Substitutions in a nanobody designed against ALG13

The target is UDP-N-acetylglucosamine transferase subunit ALG13 from Hymenoptera: MTLIKKKIFVTVGTTKFDELIKTVLSSEVLEILSSKGYNEIILQIGKTLFIPNCTPRYGFVNIEYFNLNANITKYIENTDLIISHAGAGSILDASENKKDLIVVANQSLMDNHQLELAEELYKNKHLYYCTCETLLNTIQTMNFAELKPFVNYKSKHIAKLIDKIMGFSF

The starting nanobody, numbered sequentially rather than by an antibody scheme, is: DVQLVESGGGLVQPGGSLRLSCVASGFRIGSFLVGWVRQAPGKGLEWVSEIGLMGLAYYADSVKGRFAISRDNAKNTLYLQMNRLKPEDTAVYYCARGEPTKPEFVYAGQGTQVTVSS

Backbone model:
């Protein structure tokens, strides 16, 4: 019998979003993700002094973290589920690689253009979008087979948002 | 239990203003897409406005510039300020919320009647 492993990449980019890291690593979230077949998780925890507990637990055989990396594309390419803050780069990379994507709003630090992008893509059924408070329920009720591929920009509003973000990005 | 209780409707002359309130219980209003839909006599439901998780406001073209949605997370209350009201704004107004993985509104309150008439 062959066991198919599914992997998760969690990223907050270069920001500090410890609440997301703590929420994803809670027993409740790890248990539901494990029940859906995920057993490895890699976290980019950004600019923080917080050190997550990486002891294997709740069906996860590998829990790893790093703070910053100039190139996260390899992590996106090598995982099955992306849980991300609303950074435009991470959203576009996951969408281009056709990865399952949950965007978790950082209500403390998000700029309006990136926020609009995440909400618009959610409203057009391209990804899931939630808060740390609703992440568990989102994972419990999600079905990525019901989402639409983000392979073209049918909305002029979404296209304008992406243009604004690419023009303001460093 | 999820509950949404609307209030603040009434009879108002054209050009007048009303402020609707919606008190939510059973969930935190800041954690969901919430908004207002309305139903004019003999018509289907019309999406009016919504406010996102981070406070971004969205409006139907028919109300843009006249209506302002807001929320108070501490009071768990959603508001709709309606200015320069027109007879075509006459409807029952419902406060509404979606499910965590569906952006469409699926919960609504009992509604509050707004009548714009001379």
């Amino acid at each position: 019998m062959t066991l198919i492993k599914k992997k998760i990449f969690v990223t907050v980019g270069t920001t500090k979003f410890d609440e997301l890291i703590k929420t994803v690593l809670s027993s409740e979230v790890l248990e539901i993700l494990s029940s859906k077949g995920y057993n490895e998780i890699i976290l980019q925890i950004g600019k923080t002094l917080f050190i997550p507990n990486c002891t294997p637990r709740y069906g996860f055989v590998n829990i790893e973290y790093f703070n910053l990396n100039a190139n996260i594309t390899k992590y996106i390419e090598n995982t099955d589920l992306i849980i991300s803050h609303a950074g435009a780069g991470s959203i576009l990379d996951a969408s281009e690689n056709k990865k399952d994507l949950i965007v978790v709003a950082n209500q403390s630090l998000m700029d309006n253009h990136q926020l609009e992008l995440a909400e618009e893509l959610y409203k057009n059924k391209h990804l899931y979008y939630c808060t740390c408070e609703t992440l568990l329920n989102t994972i419990q009720t999600m079905n990525f087979a019901e989402l639409k591929p983000f392979v073209n920009y049918k909305s002029k509003h979404i296209a304008k948002l992406i243009d604004k973000i690419m023009g303001f990005s460093f | 239990d999820v509950q949404l209780v609307e209030s603040g409707g009434g009879l108002v002359q054209p050009g007048g203003s009303l402020r609707l309130s919606c008190v939510a219980s059973g969930f935190r209003i800041g954690s969901f897409l919430v908004g207002w839909v309305r139903q004019a006599p003999g018509k289907g439901l019309e999406w009016v406005s919504e406010i996102g998780l981070m406070g971004l406001a969205y409006y139907a073209d028919s109300v843009k510039g006249r209506f302002a949605i807001s929320r108070d997370n501490a009071k768990n209350t959603l508001y709709l300020q309606m200015n320069r009201l027109k007879p075509e704004d006459t409807a029952v107004y419902y406060c509404a919320r979606g499910e965590p993985t569906k952006p469409e509104f699926v919960y609504a309150g009992q509604g509050t009647q707004v009548t714009v008439s001379s």

All structures and effects on binding are computational predictions, not measurements.

The first variant carries P103F, replacing a binder proline that rests against target Tyr122 and Lys123. Predicted binding is greatly improved, and the variant becomes the incumbent. Phe103 contacts target Tyr122, Lys125, Tyr128 and Leu147, while binder Pro100 shifts from target Asn137 to Cys130 and Thr138. Covering this largely nonpolar patch with a ring probably outweighs the loss of the salt bridge between binder Glu104 and target Lys125.

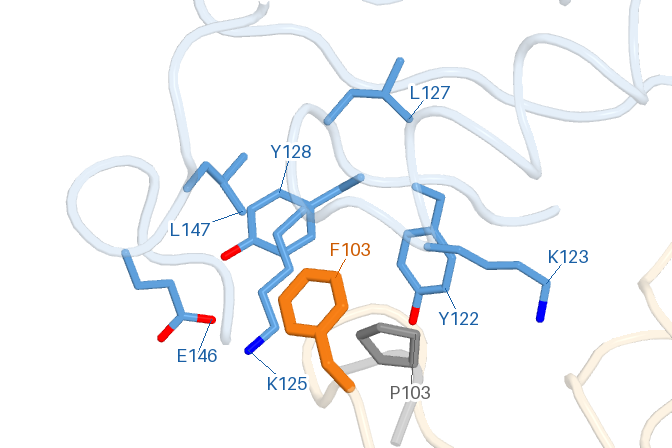
P103F near target Tyr122, Lys125, Tyr128 and Leu147, with the old side chain gray, the new one orange and target residues blue. Dashes in these pictures mark polar contacts in a single prediction; the discussion ignores those that don't recur across predictions.

F103Y adds a hydroxyl to the ring lying against target Tyr122, Lys125, Tyr128 and Leu147. This variant comes out far behind in the prediction. Tyr103 keeps those neighbors and hydrogen-bonds to the backbone of target Leu127, so the contacts do not explain the result. Burying the hydroxyl may cost more than the bond returns.

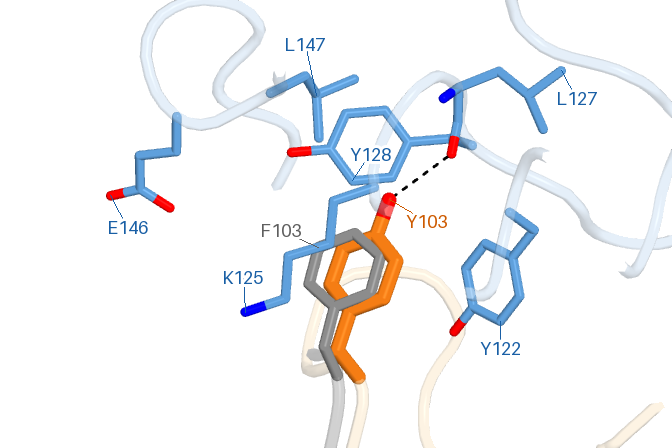
F103Y with target Tyr122, Leu127, Tyr128 and Leu147.

Binder Pro100, which touches target Cys130 and Thr138 and hydrogen-bonds through its backbone to Tyr122, is replaced in P100Y. Predicted binding is sharply reduced. No reliable bound structure emerges, leaving the cause uncertain; tyrosine may be too large, or the loop may need proline's rigidity.

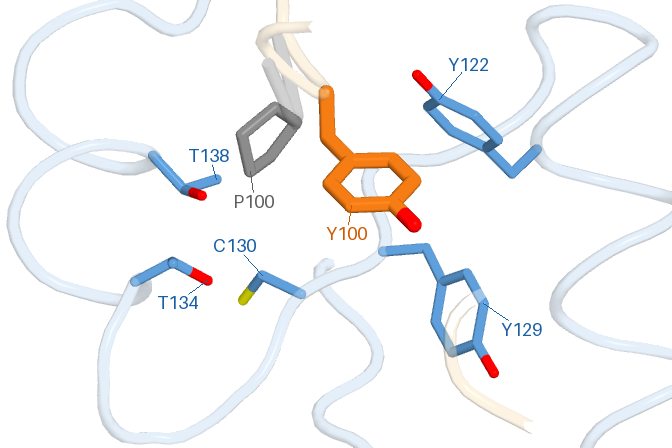
P100Y with target Tyr122, Cys130 and Thr138.

The next variant combines L53F and E99R. Binder Leu53 lies against target Tyr129, Cys130 and Thr131, with backbone hydrogen bonds to Gln107 and Glu119; binder Glu99 hydrogen-bonds to target Tyr122 and Asn137. The pair falls far behind in the prediction. Phe53 adds target Ala105 but loses the backbone bonds, Arg99 only grazes target Tyr122, and binder Pro100 loses its packing. The missing hydrogen bonds are a plausible cause, though neither substitution is isolated.

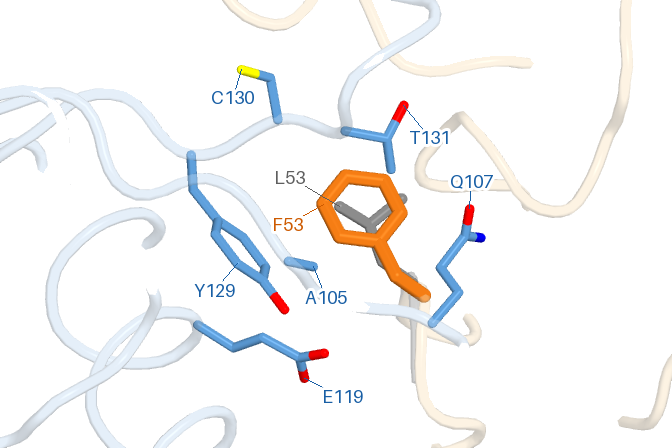
L53F with target Ala105, Gln107, Glu119 and Tyr129.

S31R and E50D alter a binder serine hydrogen-bonded to target Glu133 and a glutamate salt-bridged to target Lys123. Together they reduce predicted binding. Arg31 pairs with Glu133 and hydrogen-bonds to target Gln107, and Asp50 keeps the bridge. However, binder Arg28 and Leu33 lose their packing against target Glu133 and Tyr122, respectively, so the new contacts may come at their neighbors' expense.

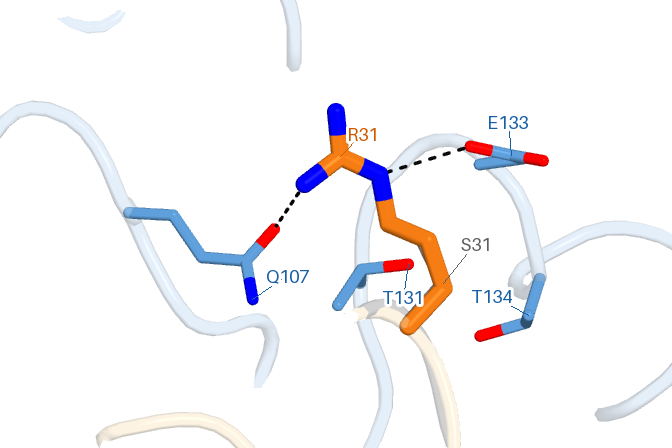
S31R with target Gln107 and Glu133.

In F103L, an aliphatic side chain replaces the binder ring that meets target Tyr122, Lys125, Tyr128 and Leu147. The prediction puts it far behind the incumbent. Its placement is too uncertain to assign contacts, but leucine presumably cannot supply the broad, flat surface of phenylalanine.

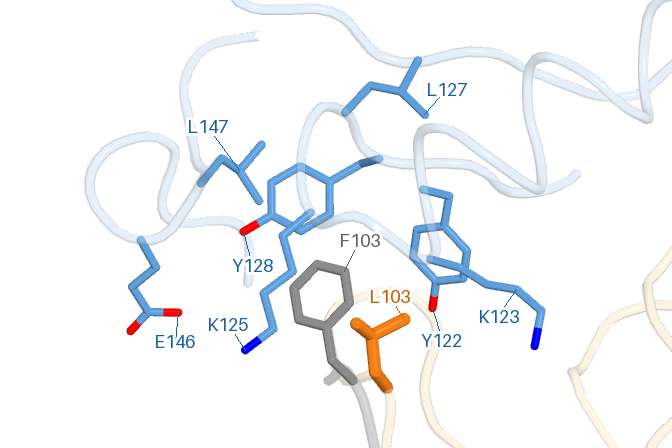
F103L with target Tyr122, Tyr128 and Leu147.

E50K reverses the charge of the binder residue paired with target Lys123. Predicted binding is reduced. Lys50 finds no lasting partner, consistent with exchanging a salt bridge for repulsion between like charges.

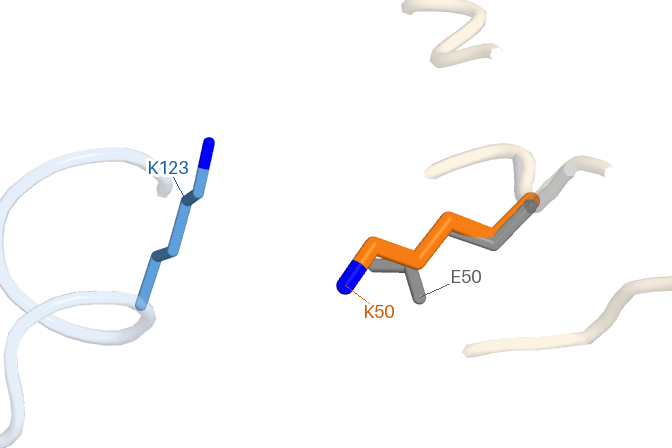
E50K with target Lys123.

P100S and T101V are made together. Binder Pro100 contacts target Tyr122, Cys130 and Thr138, while binder Thr101 sits among target Tyr128, Thr138, Thr141 and Met142 and hydrogen-bonds to Thr141. A large reduction in predicted binding follows. Both new residues keep the packing and Ser100 adds a hydrogen bond to Thr138, but Val101 has no hydroxyl for Thr141. That loss, a more flexible loop, or both could be responsible.

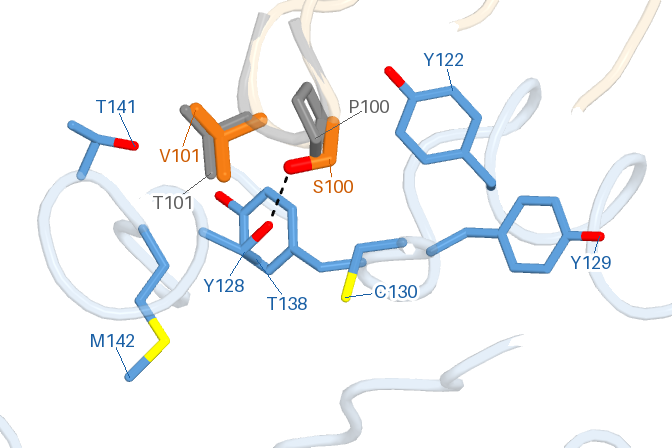
P100S and T101V with target Cys130, Thr138 and Thr141.

G30Q and S31N change a binder glycine with a backbone hydrogen bond to target Gln107 and the serine bonded to target Glu133. The variant comes out ahead in the prediction, and both substitutions are carried forward. Gln30 retains the backbone bond, while Asn31 lies against target Thr131 and Glu133 and hydrogen-bonds to each. An amide, able both to donate and to accept, seems suited to this polar patch, although Gln30 may also contribute.

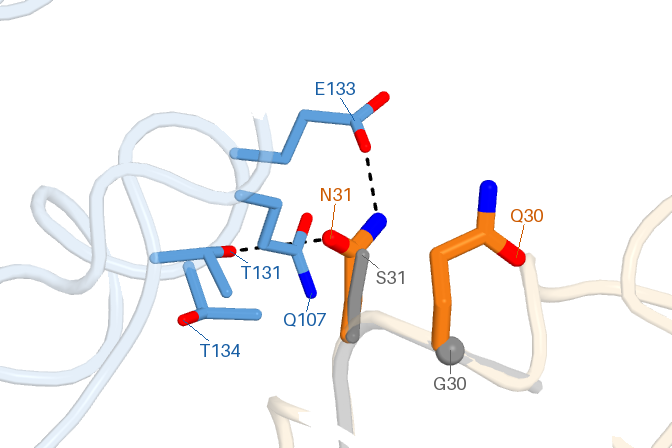
G30Q and S31N with target Gln107, Thr131 and Glu133.

L33F enlarges a binder side chain that touches target Tyr122. Predicted binding is improved, making this the new incumbent. Phe33 keeps Tyr122 and also reaches target Glu119 and Tyr129, suggesting that a ring fills the space beside the tyrosines more completely.

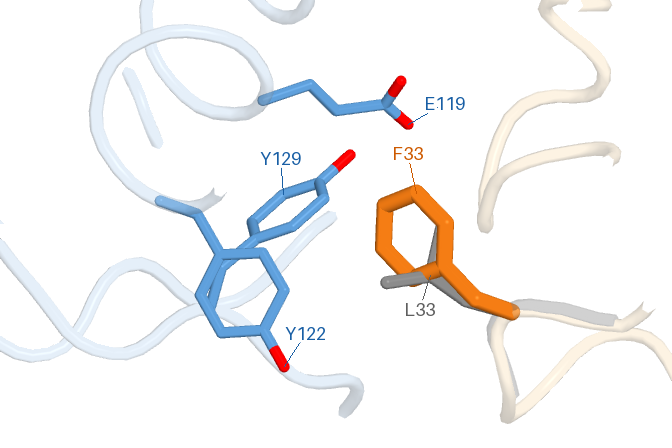
L33F with target Glu119, Tyr122 and Tyr129.

T101L replaces the binder threonine that hydrogen-bonds to target Thr141 and also touches Tyr128, Thr138 and Met142. It ends up far behind in the prediction. Leu101 loses the bond and the Thr138 contact, and binder Pro100 comes away from target Cys130 and Thr138. The site appears to prefer a small side chain with a hydroxyl.

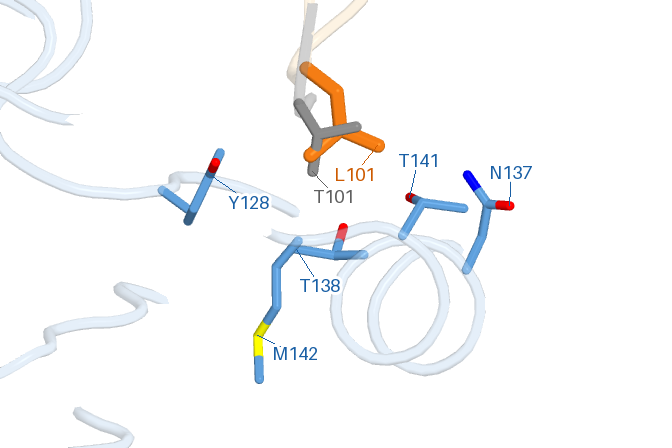
T101L with target Tyr128, Thr138, Thr141 and Met142.

Binder Arg28, salt-bridged to target Glu133, becomes histidine in R28H. Predicted binding is essentially unchanged, and the incumbent stays. His28 hydrogen-bonds to the same glutamate, which may compensate for the lost bridge.

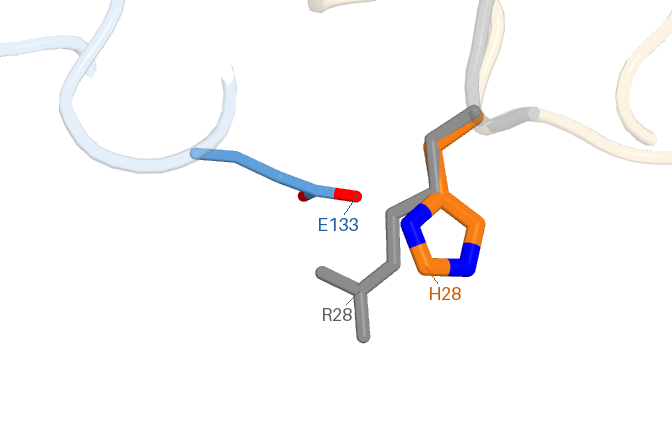
R28H with target Glu133.

N31S and F103P restore two starting residues. Binder Asn31 contacts target Thr131, Glu133 and Thr134, and binder Phe103 contacts target Tyr122, Lys125, Tyr128 and Leu147. Predicted binding is greatly reduced. Ser31 keeps only the bond to Glu133, and Pro103 misses Tyr128 and Leu147, although binder Glu104 regains its bridge to Lys125. The first variant suggests that losing the ring explains much of the drop.

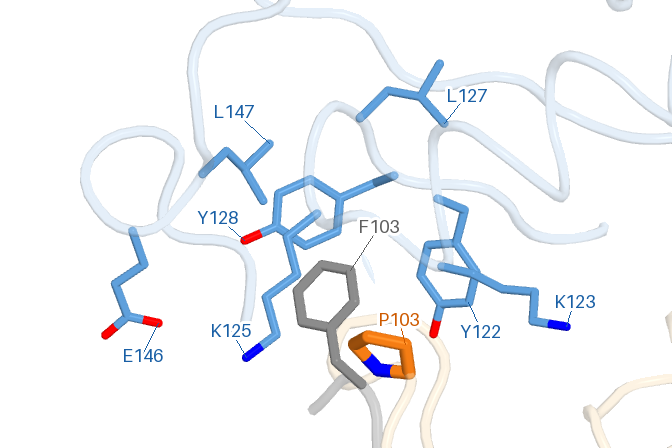
F103P with target Tyr122, Lys123, Tyr128 and Leu147.

F32L exchanges the binder ring resting on target Thr134 for leucine. The variant is about level in the prediction and is not retained. Leu32 still meets Thr134, so this contact apparently needs no aromatic ring; binder Pro100 loses target Cys130 without evident cost.

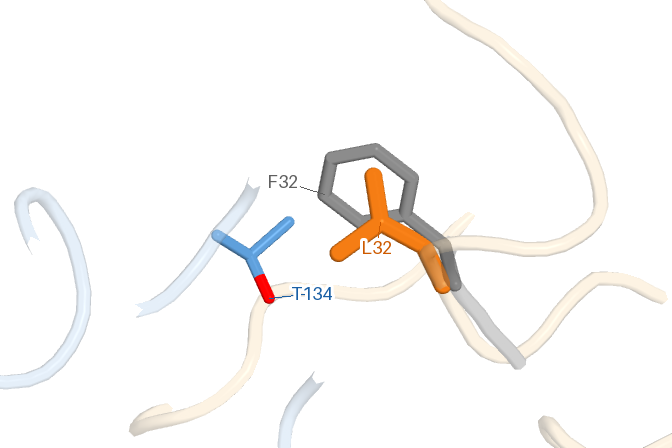
F32L with target Thr134.

L56V and T101I alter the binder leucine against target Glu116 and the threonine bonded to target Thr141. This combination comes out far behind in the prediction. Val56 merely brushes target Glu119, Ile101 lacks the hydrogen bond, and both Ile101 and binder Pro100 lose target Thr138. The result fits the other replacements of Thr101, but shortening residue 56 may add to it.

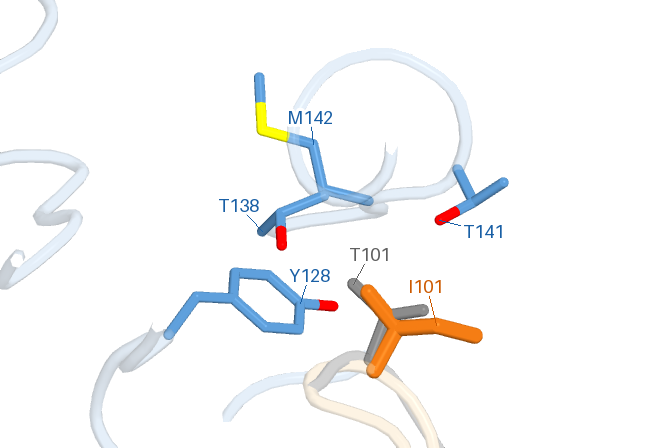
T101I with target Tyr128, Thr138, Thr141 and Met142.

Q30H is paired with G52K. Binder Gln30 has a backbone hydrogen bond to target Gln107, and binder Gly52 is in marginal contact with target Glu119. Predicted binding is strongly reduced. His30 keeps its backbone bond and adds a hydrogen bond to target Glu133, while binder Arg28 loses its bridge there. Lys52 presses against Glu119, and binder Phe33 loses target Glu119 and Tyr129. Either new side chain may be crowding out an established one.

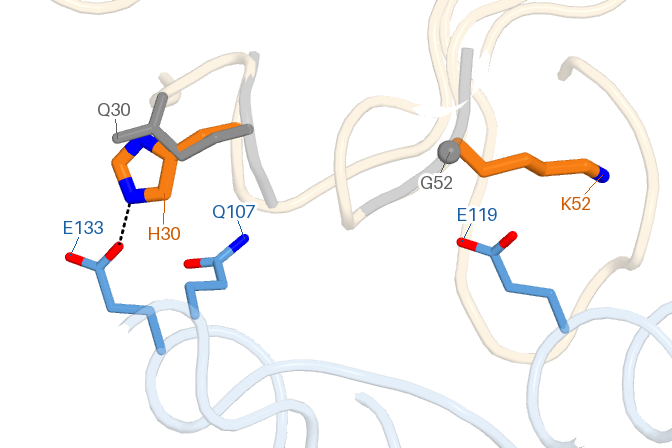
Q30H and G52K with target Gln107, Glu119 and Glu133.

Q30R changes only binder Gln30, with its backbone bond to target Gln107. There is no appreciable change in predicted binding, so glutamine is kept. Arg30 makes the same bond, which probably depends little on the side chain, and binder Lys102 gains a backbone bond to target Tyr122 without apparent benefit.

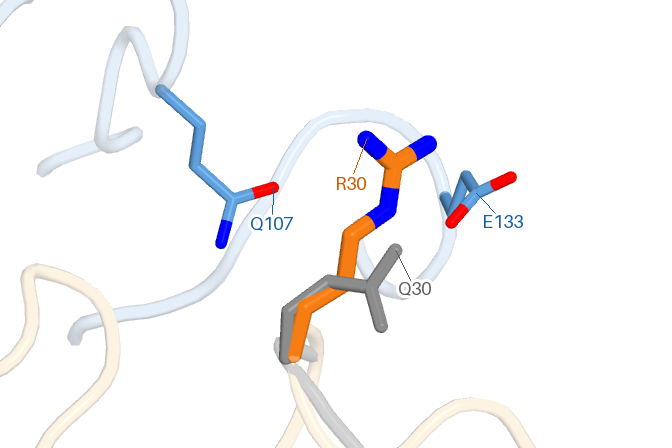
Q30R with target Gln107 and Glu133.

F103V puts a small branched residue in place of the binder ring against target Tyr122, Lys125, Tyr128 and Leu147. The variant comes out behind in the prediction. Val103 touches target Tyr122, Lys123 and Lys125 but falls short of Tyr128 and Leu147, the likely cause. Binder Pro100 loses contacts, while Lys102 and Glu104 gain polar ones. Why valine costs less than leucine or tyrosine did in an earlier incumbent is unclear.

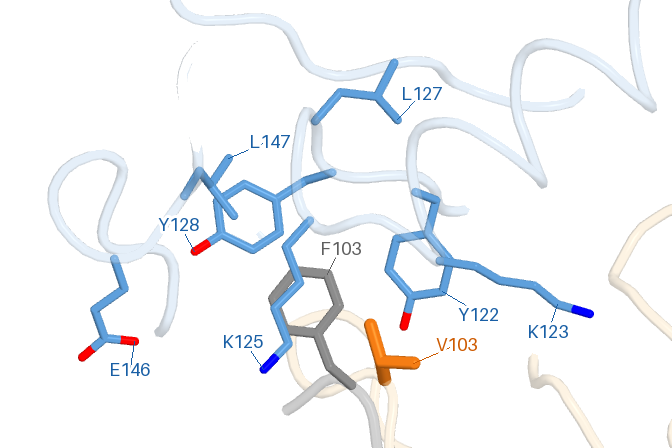
F103V with target Tyr122, Lys123, Lys125 and Tyr128.

The best design overall carries G30Q, S31N, L33F and P103F, and is far ahead of the start in the prediction: DVQLVESGGGLVQPGGSLRLSCVASGFRIQNFFVGWVRQAPGKGLEWVSEIGLMGLAYYADSVKGRFAISRDNAKNTLYLQMNRLKPEDTAVYYCARGEPTKFEFVYAGQGTQVTVSS

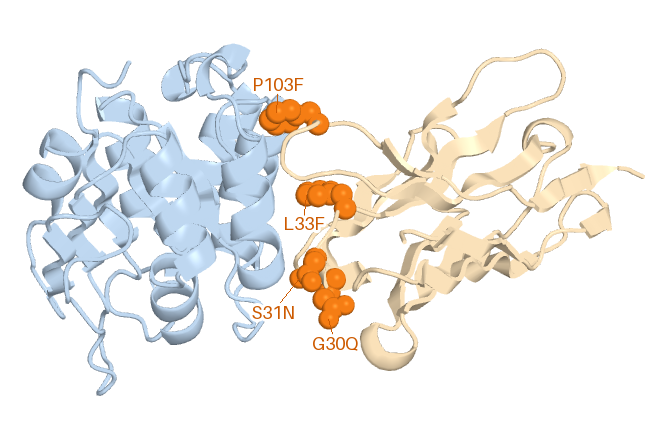
The final complex, with the target pale blue, the binder pale orange and side chains that differ from the start as orange spheres.

Against this target, the predictions most clearly favor phenylalanine at binder position 103, reaching target Tyr128 and Leu147. Nearby, they favor proline at 100 and threonine at 101, whose hydroxyl meets target Thr141. They also favor phenylalanine at 33, beside target Tyr122 and Tyr129; an acidic residue at 50, facing target Lys123; and asparagine at 31, bonded to target Thr131 and Glu133, though it entered together with Gln30. Binder Leu53, Met54, Leu56, Tyr58 and Glu99 also line the interface, but none is varied alone. Positions 28, 30 and 32 tolerate the single substitutions tried.

The predictions disfavor tyrosine, proline or aliphatic residues at 103, tyrosine at 100, purely nonpolar residues at 101 and lysine at 50. Paired substitutions also caution against added bulk at 31, 52 and 53, where new contacts come with the loss of existing ones.